# Shaping a nanobody against a PepSY-like protein

The target is a putative beta-lactamase-inhibitor-like, PepSY-like domain-containing protein from Chitinophaga: MKKLILIICVALVSSGTTFAQKKSAKKTKKVVAKTEVVAPVVVKDAFQQNFSGSDAKWSKNYSGHWVANFTKEEVKTTAEYDESGKWVATRSAYAGDKLPETVATTVKAKYPAATIKDGWRIERSDVAAYYKVNIQDNGTEKAVLINEAGTITE

The starting binder is a 124-residue nanobody: QVQLVESGGGLVQAGGSLKVSCAASGRTLSRYAIAWFRQAPGKEREFVSGINRRGKTLYADSVKGRFTISRDNTKNTVSLQMDSLKPEDTAVYYCAADHGEGSWFSSLQDLLYWGQGTQVTVSS

Co-folded model of the target and the binder:
Amino acid sequence: MKKLILIICVALVSSGTTFAQKKSAKKTKKVVAKTEVVAPVVVKDAFQQNFSGSDAKWSKNYSGHWVANFTKEEVKTTAEYDESGKWVATRSAYAGDKLPETVATTVKAKYPAATIKDGWRIERSDVAAYYKVNIQDNGTEKAVLINEAGTITE
Amino acid sequence: QVQLVESGGGLVQAGGSLKVSCAASGRTLSRYAIAWFRQAPGKEREFVSGINRRGKTLYADSVKGRFTISRDNTKNTVSLQMDSLKPEDTAVYYCAADHGEGSWFSSLQDLLYWGQGTQVTVSS
Repeated sequence: MKKLILIICVALVSSGTTFAQKKSAKKTKKVVAKTEVVAPVVVKDAFQQNFSGSDAKWSKNYSGHWVANFTKEEVKTTAEYDESGKWVATRSAYAGDKLPETVATTVKAKYPAATIKDGWRIERSDVAAYYKVNIQDNGTEKAVLINEAGTITE
Repeated sequence: QVQLVESGGGLVQAGGSLKVSCAASGRTLSRYAIAWFRQAPGKEREFVSGINRRGKTLYADSVKGRFTISRDNTKNTVSLQMDSLKPEDTAVYYCAADHGEGSWFSSLQDLLYWGQGTQVTVSS
């Protein structure tokens, strides 16, 4: 004759339990605003397959793709995957004085007065890898494209 | 080097239509994937639409069914027809070039050349 069915009044117990949990959760509750920073397992597995041992901060871009932000050999790097874990791109950011020597030399040979601002090595599933080097030449900003053979292509 | 120039921006009432165009000097656009991005004051630049060398198109969800991207290699242009315009479409519209396959237009860092932009203002 007892109120085992009053387990259904769990709204009150949930409220009380929730308050107790919230006190404990307040101690441990982090101010993480973005739950979408947790990438799917299939994407994390694809990342570890390519960059084993690397820790990444994950984000989601406007295309709905997952982006791993990490450092590879002291170079700030991103790796982009679609929702199924298919690799889309890897991008490495270089300060102007940290570009590979052959790349920097090639740019300076063609644009001897230019300042090299920065550059990226861009690997994509749809094009051969290349470097994009941003320069300022006589007050004009330009991008110089260099293939992996070290030849200016654009 | 390639320079991209946008044209066709202006003021239009909500519900109206406008066509913006992207042209290149020095080289044909036919070898590039072309994308339109837009930037409203105080906001980050966002993808609007893109078209690759083969004519495959991509649209942001916010413009699907209202905007149509097309390329005309004989006129060396890529155009964005914007119909059913809303005040939230108000922005500077930029065209940008990527390598020819341009599958996703997923990162601003990939883009090779940018235009200076054309203002589109949609009044209520």

The site is mostly β-strand, with the target's basic Arg91, Arg124 and Lys132 alongside hydrophobic Trp120, Ile122, Tyr130 and Leu145. Its loops contribute Tyr62, Ser63, Asp126, Val127 and Glu154. The nanobody approaches mainly through CDR3, with further contacts from CDR1 and the framework. Numbering is sequential along each chain and follows no antibody scheme.

All structures here are computer models, and every binding effect is predicted from them rather than measured. Each design mutates the template, the best sequence so far. Mutated positions always belong to the nanobody.

## 1. S103G and L108F

These CDR3 mutations leave predicted binding about the same, so the template stays. Ser103 only grazes the target's Arg124 and Asp126, and glycine makes no steady contact. Phe108, like leucine, just brushes the target's Lys132. Neither side chain seems to contribute much in this pose.

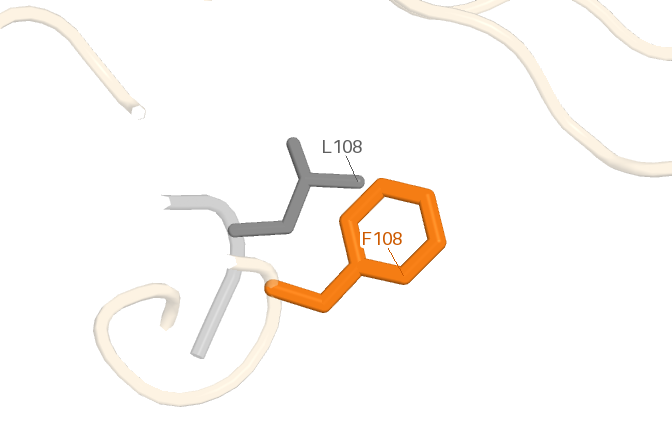
L108F, with no target residue near enough to draw; close-ups show old side chains in gray, new ones in orange and target residues in blue. Here and below, any dashes link polar atoms that lie close in one sampled model; a bond that most other predictions lack is treated as absent in the text.

## 2. Y32E and D98E

This pair is predicted to bind far worse and is dropped. In CDR1, Tyr32 lightly touches the target's Glu154, whereas Glu32 has no lasting contact. In CDR3, Glu98 keeps aspartate's salt bridge to the target's Arg124. Repulsion from Glu154 or an overlong side chain at 98 could be responsible, but the two cannot be separated.

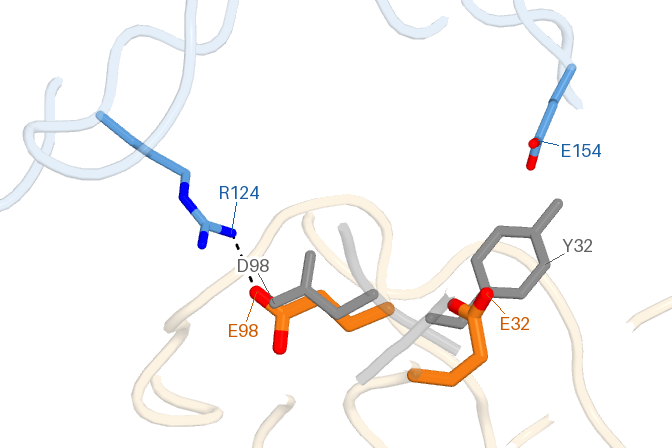
D98E and Y32E with the target's Arg124 and Glu154.

## 3. S103N

Asparagine at this CDR3 position is predicted to strengthen binding, and the design becomes the template. Where serine scarcely reached the target, Asn103 hydrogen-bonds through its backbone to the target's Asp126. The pose shifts, letting the binder's Ser107 backbone bond to Tyr62 and its Asp110 pack against Arg124. Since the new bonds use the main chain, the benefit may come from how the loop sits.

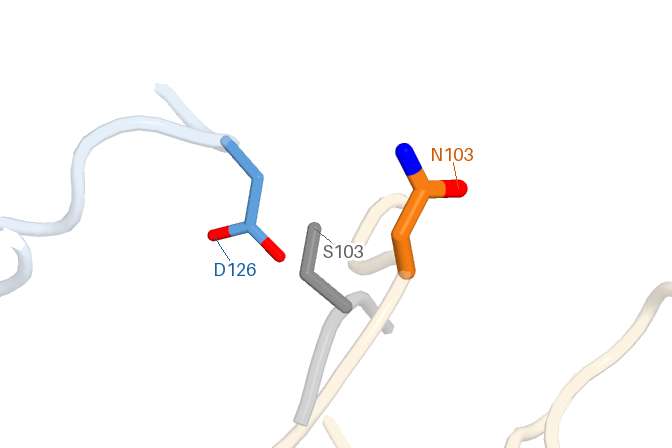
S103N beside the target's Asp126.

## 4. D110G

With glycine here in CDR3, the nanobody is much less likely to bind, by the model, and the template is kept. Asp110 forms a salt bridge with the target's Arg91 and lies against Arg124. The mutant cannot be placed reliably at all. Losing a carboxylate between two arginines is the probable cause, although glycine may also loosen the loop.

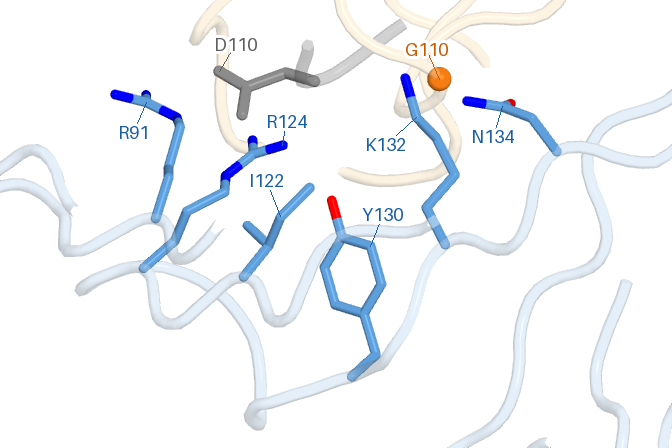
D110G laid onto the earlier pose, among the target's Arg91, Ile122, Arg124, Tyr130, Lys132 and Asn134.

## 5. L112E

This CDR3 mutation is predicted to weaken binding sharply and is discarded. Leu112 rests on the target's Lys132 and Leu145. Glutamate still touches Leu145 and gains a salt bridge to Lys132, but the pose moves and the binder's Asp110 loses its packing on Arg124. The ion pair probably cannot repay the cost of stripping water from a charge beside leucine.

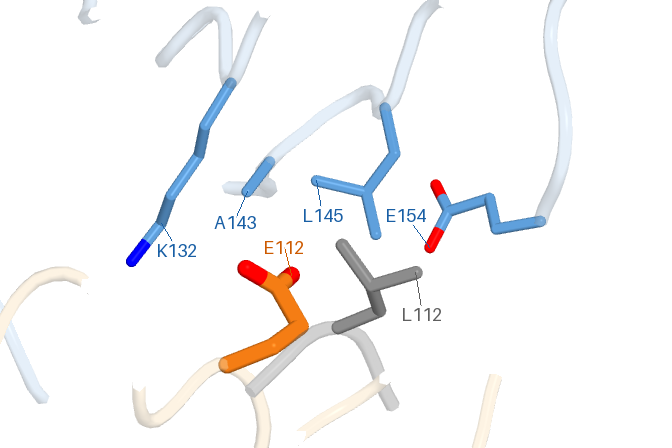
L112E with the target's Lys132, Ala143, Leu145 and Glu154.

## 6. G100A and L112I

Together these CDR3 mutations are predicted to bind better, and both enter the template. Ala100 skims the target's Glu154 as glycine did, and Ile112 keeps leucine's packing on Lys132 and Leu145. The contacts do not explain the gain. Either mutation might stiffen the loop, and isoleucine preserves the nonpolar character that glutamate removed.

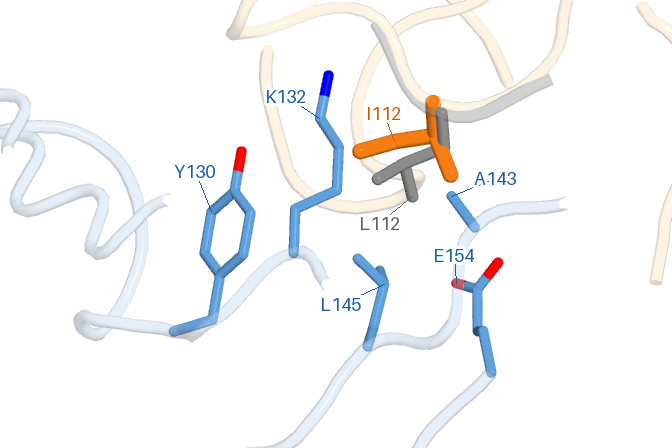
L112I with the target's Tyr130, Lys132, Ala143, Leu145 and Glu154.

## 7. F105I

Predicted binding hardly changes, and Phe105 stays in CDR3. Its packing against the target's Tyr62 gives way to a backbone hydrogen bond from Ile105 to Ser63. The binder's Leu58 also meets Ser63, while its Trp104 loses a backbone bond to Arg124. The exchanges appear to balance.

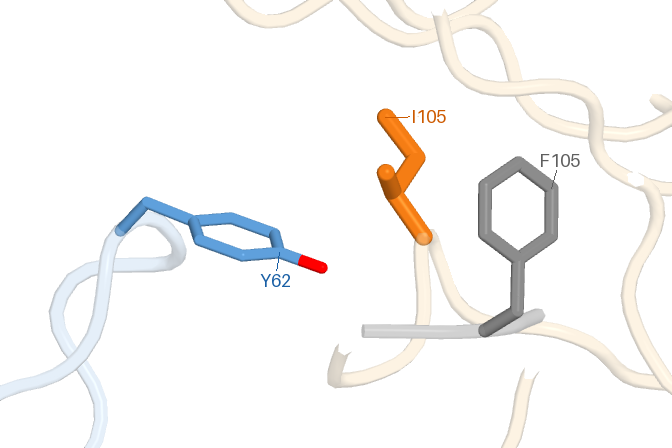
F105I next to the target's Tyr62.

## 8. G102T and W104F

By the model, this CDR3 pair is about as likely to bind as the template, which stands. Thr102 is as peripheral as glycine, grazing the target's Asp126. Trp104 bonds through its backbone to Arg124, whereas Phe104 only brushes Ser63. In the shifted pose the binder's Asn103 lets go of Asp126, but its His99 gains packing on Leu145 and Glu154 and its Ser106 bonds to Tyr62, perhaps compensating.

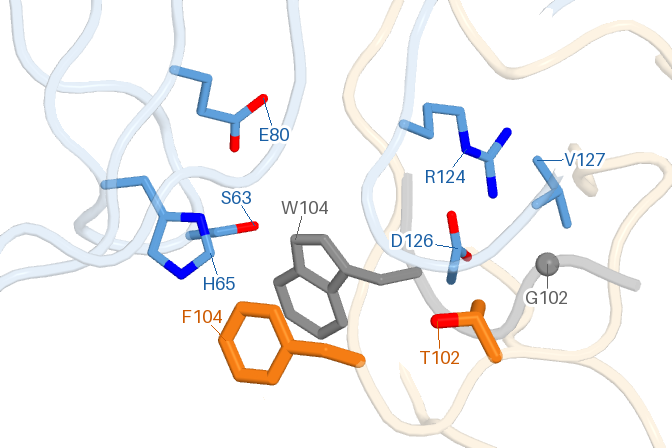
W104F and G102T with the target's Ser63, His65, Glu80, Arg124, Asp126 and Val127.

## 9. L108I and L111V

The model makes this design more likely to bind, and both CDR3 mutations are carried forward. Ile108 remains marginal, skimming the target's Tyr62 as well as Lys132. Val111 retains leucine's backbone bond to Lys132. The binder's Phe105 trades packing on Tyr62 for a backbone bond, and its Gln1 loses a bond to Ala143. Both new residues are β-branched and may steady the loop, though neither can be credited alone.

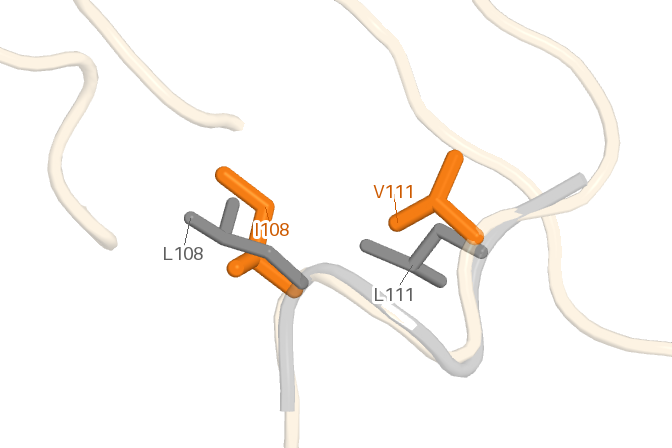
L108I and L111V, with no target residue close enough to show.

## 10. N103H and D110L

These CDR3 mutations are predicted to weaken binding greatly and are not adopted. His103 preserves asparagine's contacts with the target's Asp126. Leu110 packs on Ile122 but forfeits the salt bridge to Arg91, and the binder's Ser106 and Ser107 also lose Arg91. Given the glycine result, the missing carboxylate is the likelier cause.

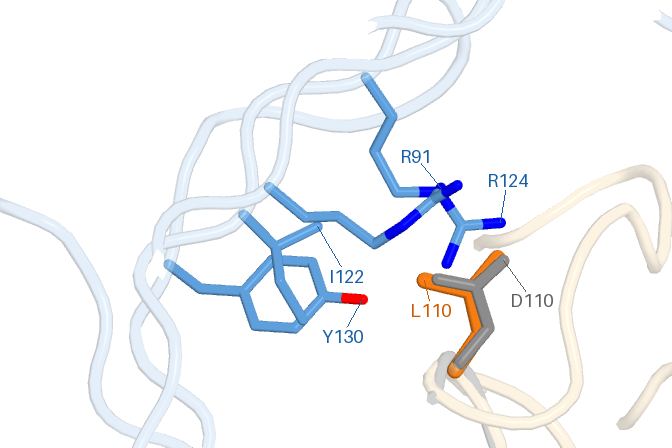
D110L with the target's Arg91, Ile122, Arg124 and Tyr130.

## 11. L58H

Histidine at this CDR2 position makes little difference to predicted binding, so leucine remains. Leu58 lies against the target's Tyr62, while His58 finds no stable partner. That packing seems dispensable, perhaps because other binder residues also meet the tyrosine.

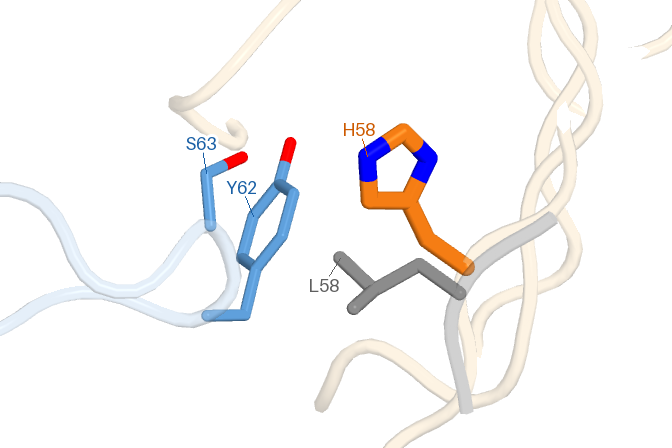
L58H near the target's Tyr62 and Ser63.

## 12. L58F and N103D

The design is predicted to bind about as well as the template and does not replace it. Phe58 in CDR2 gives up leucine's contact with the target's Tyr62, which the binder's Trp104 now touches. In CDR3, Asp103 stops packing on the target's Asp126 but keeps the backbone bond despite their like charges. This fits a mainly main-chain role for position 103.

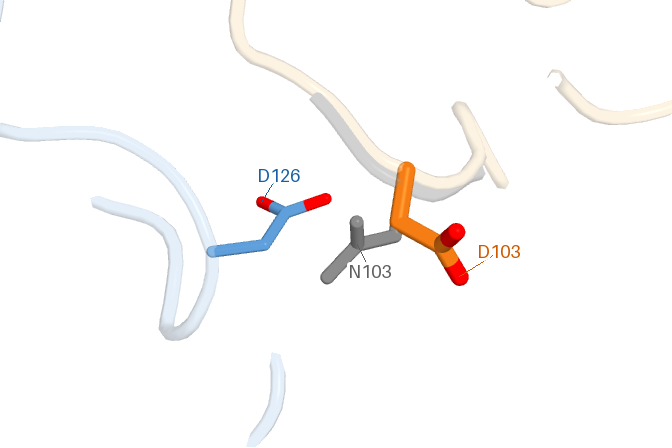
N103D beside the target's Asp126.

## 13. D98P and S107T

Binding is predicted to be far weaker with this CDR3 pair, and the template holds. Asp98 sits near the target's like-charged Asp126 but forms a salt bridge with Arg124, and proline contacts neither. Ser107 bonds through its backbone to Tyr62 and packs on Arg91, whereas threonine merely grazes Arg91. The pose shifts, and the binder's Phe37, Phe105 and Ser106 lose contacts with Tyr62 or Arg91. Either mutation could have upset the loop.

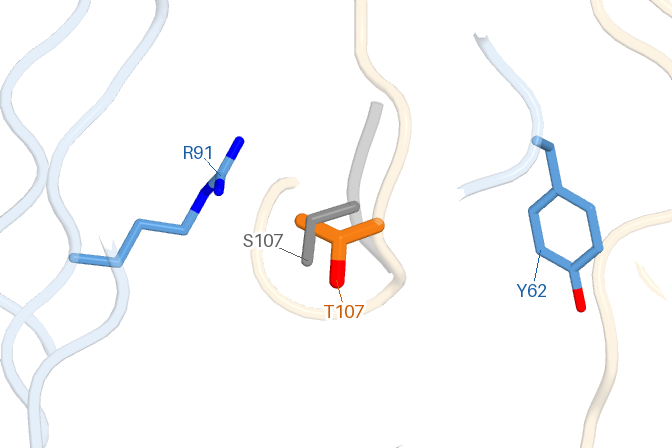
S107T with the target's Tyr62 and Arg91.

## 14. V111Y

Tyrosine here in CDR3 is predicted to bind worse, so valine stays. The backbone bond to the target's Lys132 survives, but the pose changes. Although the binder's Ile112 reaches Glu154, its His99 leaves Val127, Asn103 stops packing on Asp126, and Trp104 loses a bond to Ser63. The ring may be too bulky for a place that accepts leucine or valine.

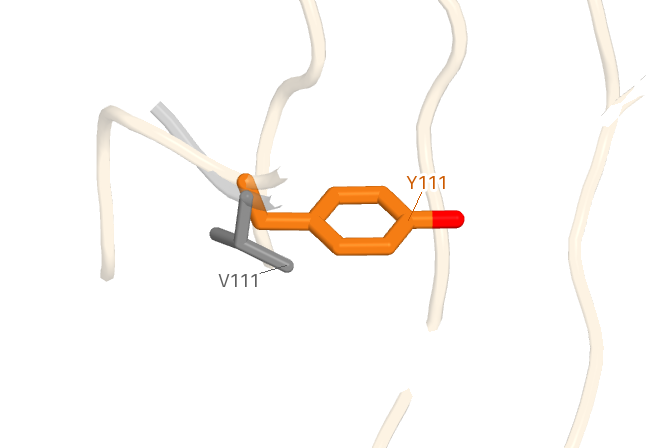
V111Y, with no target residue near enough to appear.

## 15. F105R and D110E

This CDR3 combination is far less likely to bind, by the model, and is set aside. Arg105 replaces phenylalanine's backbone bond to the target's Tyr62 with a salt bridge to Asp126, but comes close to the positive Arg124. Glu110 keeps the bridge to Arg91, adds one to Arg124 and packs on Ile122. The pose moves, and the binder's Phe37, Trp104 and Ser106 lose contacts around Asn61, Tyr62 and Ser63. Charge repulsion or the longer acid could each outweigh the new ion pairs.

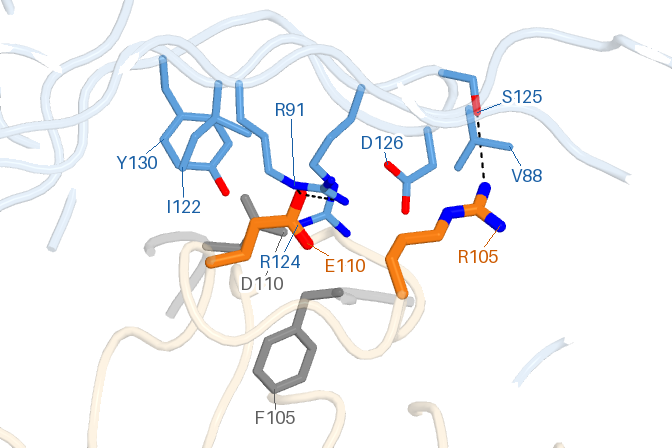
D110E and F105R with the target's Val88, Arg91, Ile122, Arg124, Ser125, Asp126 and Tyr130.

## What this target asks of a binder

The best sequence is design 9, carrying G100A, S103N, L108I, L111V and L112I: QVQLVESGGGLVQAGGSLKVSCAASGRTLSRYAIAWFRQAPGKEREFVSGINRRGKTLYADSVKGRFTISRDNTKNTVSLQMDSLKPEDTAVYYCAADHAEGNWFSSIQDVIYWGQGTQVTVSS

It is predicted to bind far better than the starting nanobody, and its interface is modelled with confidence.

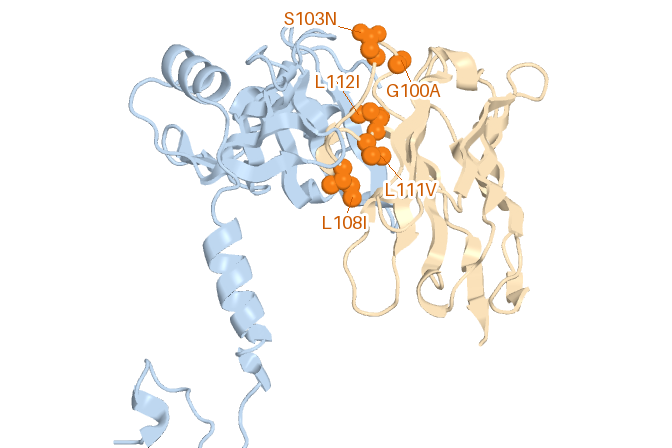
The final complex, with the target in pale blue, the binder in pale orange and side chains that differ from the start as orange spheres.

The predictions favor short acids facing the target's arginines: Asp110 at Arg91 and, less certainly, Asp98 at Arg124. They also favor a nonpolar residue at 112 against Lys132 and Leu145, a modest aliphatic one at 111, and asparagine over serine at 103, where the backbone meets Asp126.

The binder's Ser106 and Ser107 help hold Arg91, and its Phe37 and Phe47 lie against Tyr62. His99 packs on Val127 and Tyr130, Gln109 on Trp120, and Tyr113 bonds to Glu154. None of these was mutated alone, so their importance is inferred from contacts. Positions 58, 102, 104 and 108 appear more tolerant.

The models argue against removing the acid at 110, placing an acid at 112 or putting a large ring at 111. They also give no support to adding salt bridges for their own sake, since here those gains come with a shifted pose and weaker predicted binding.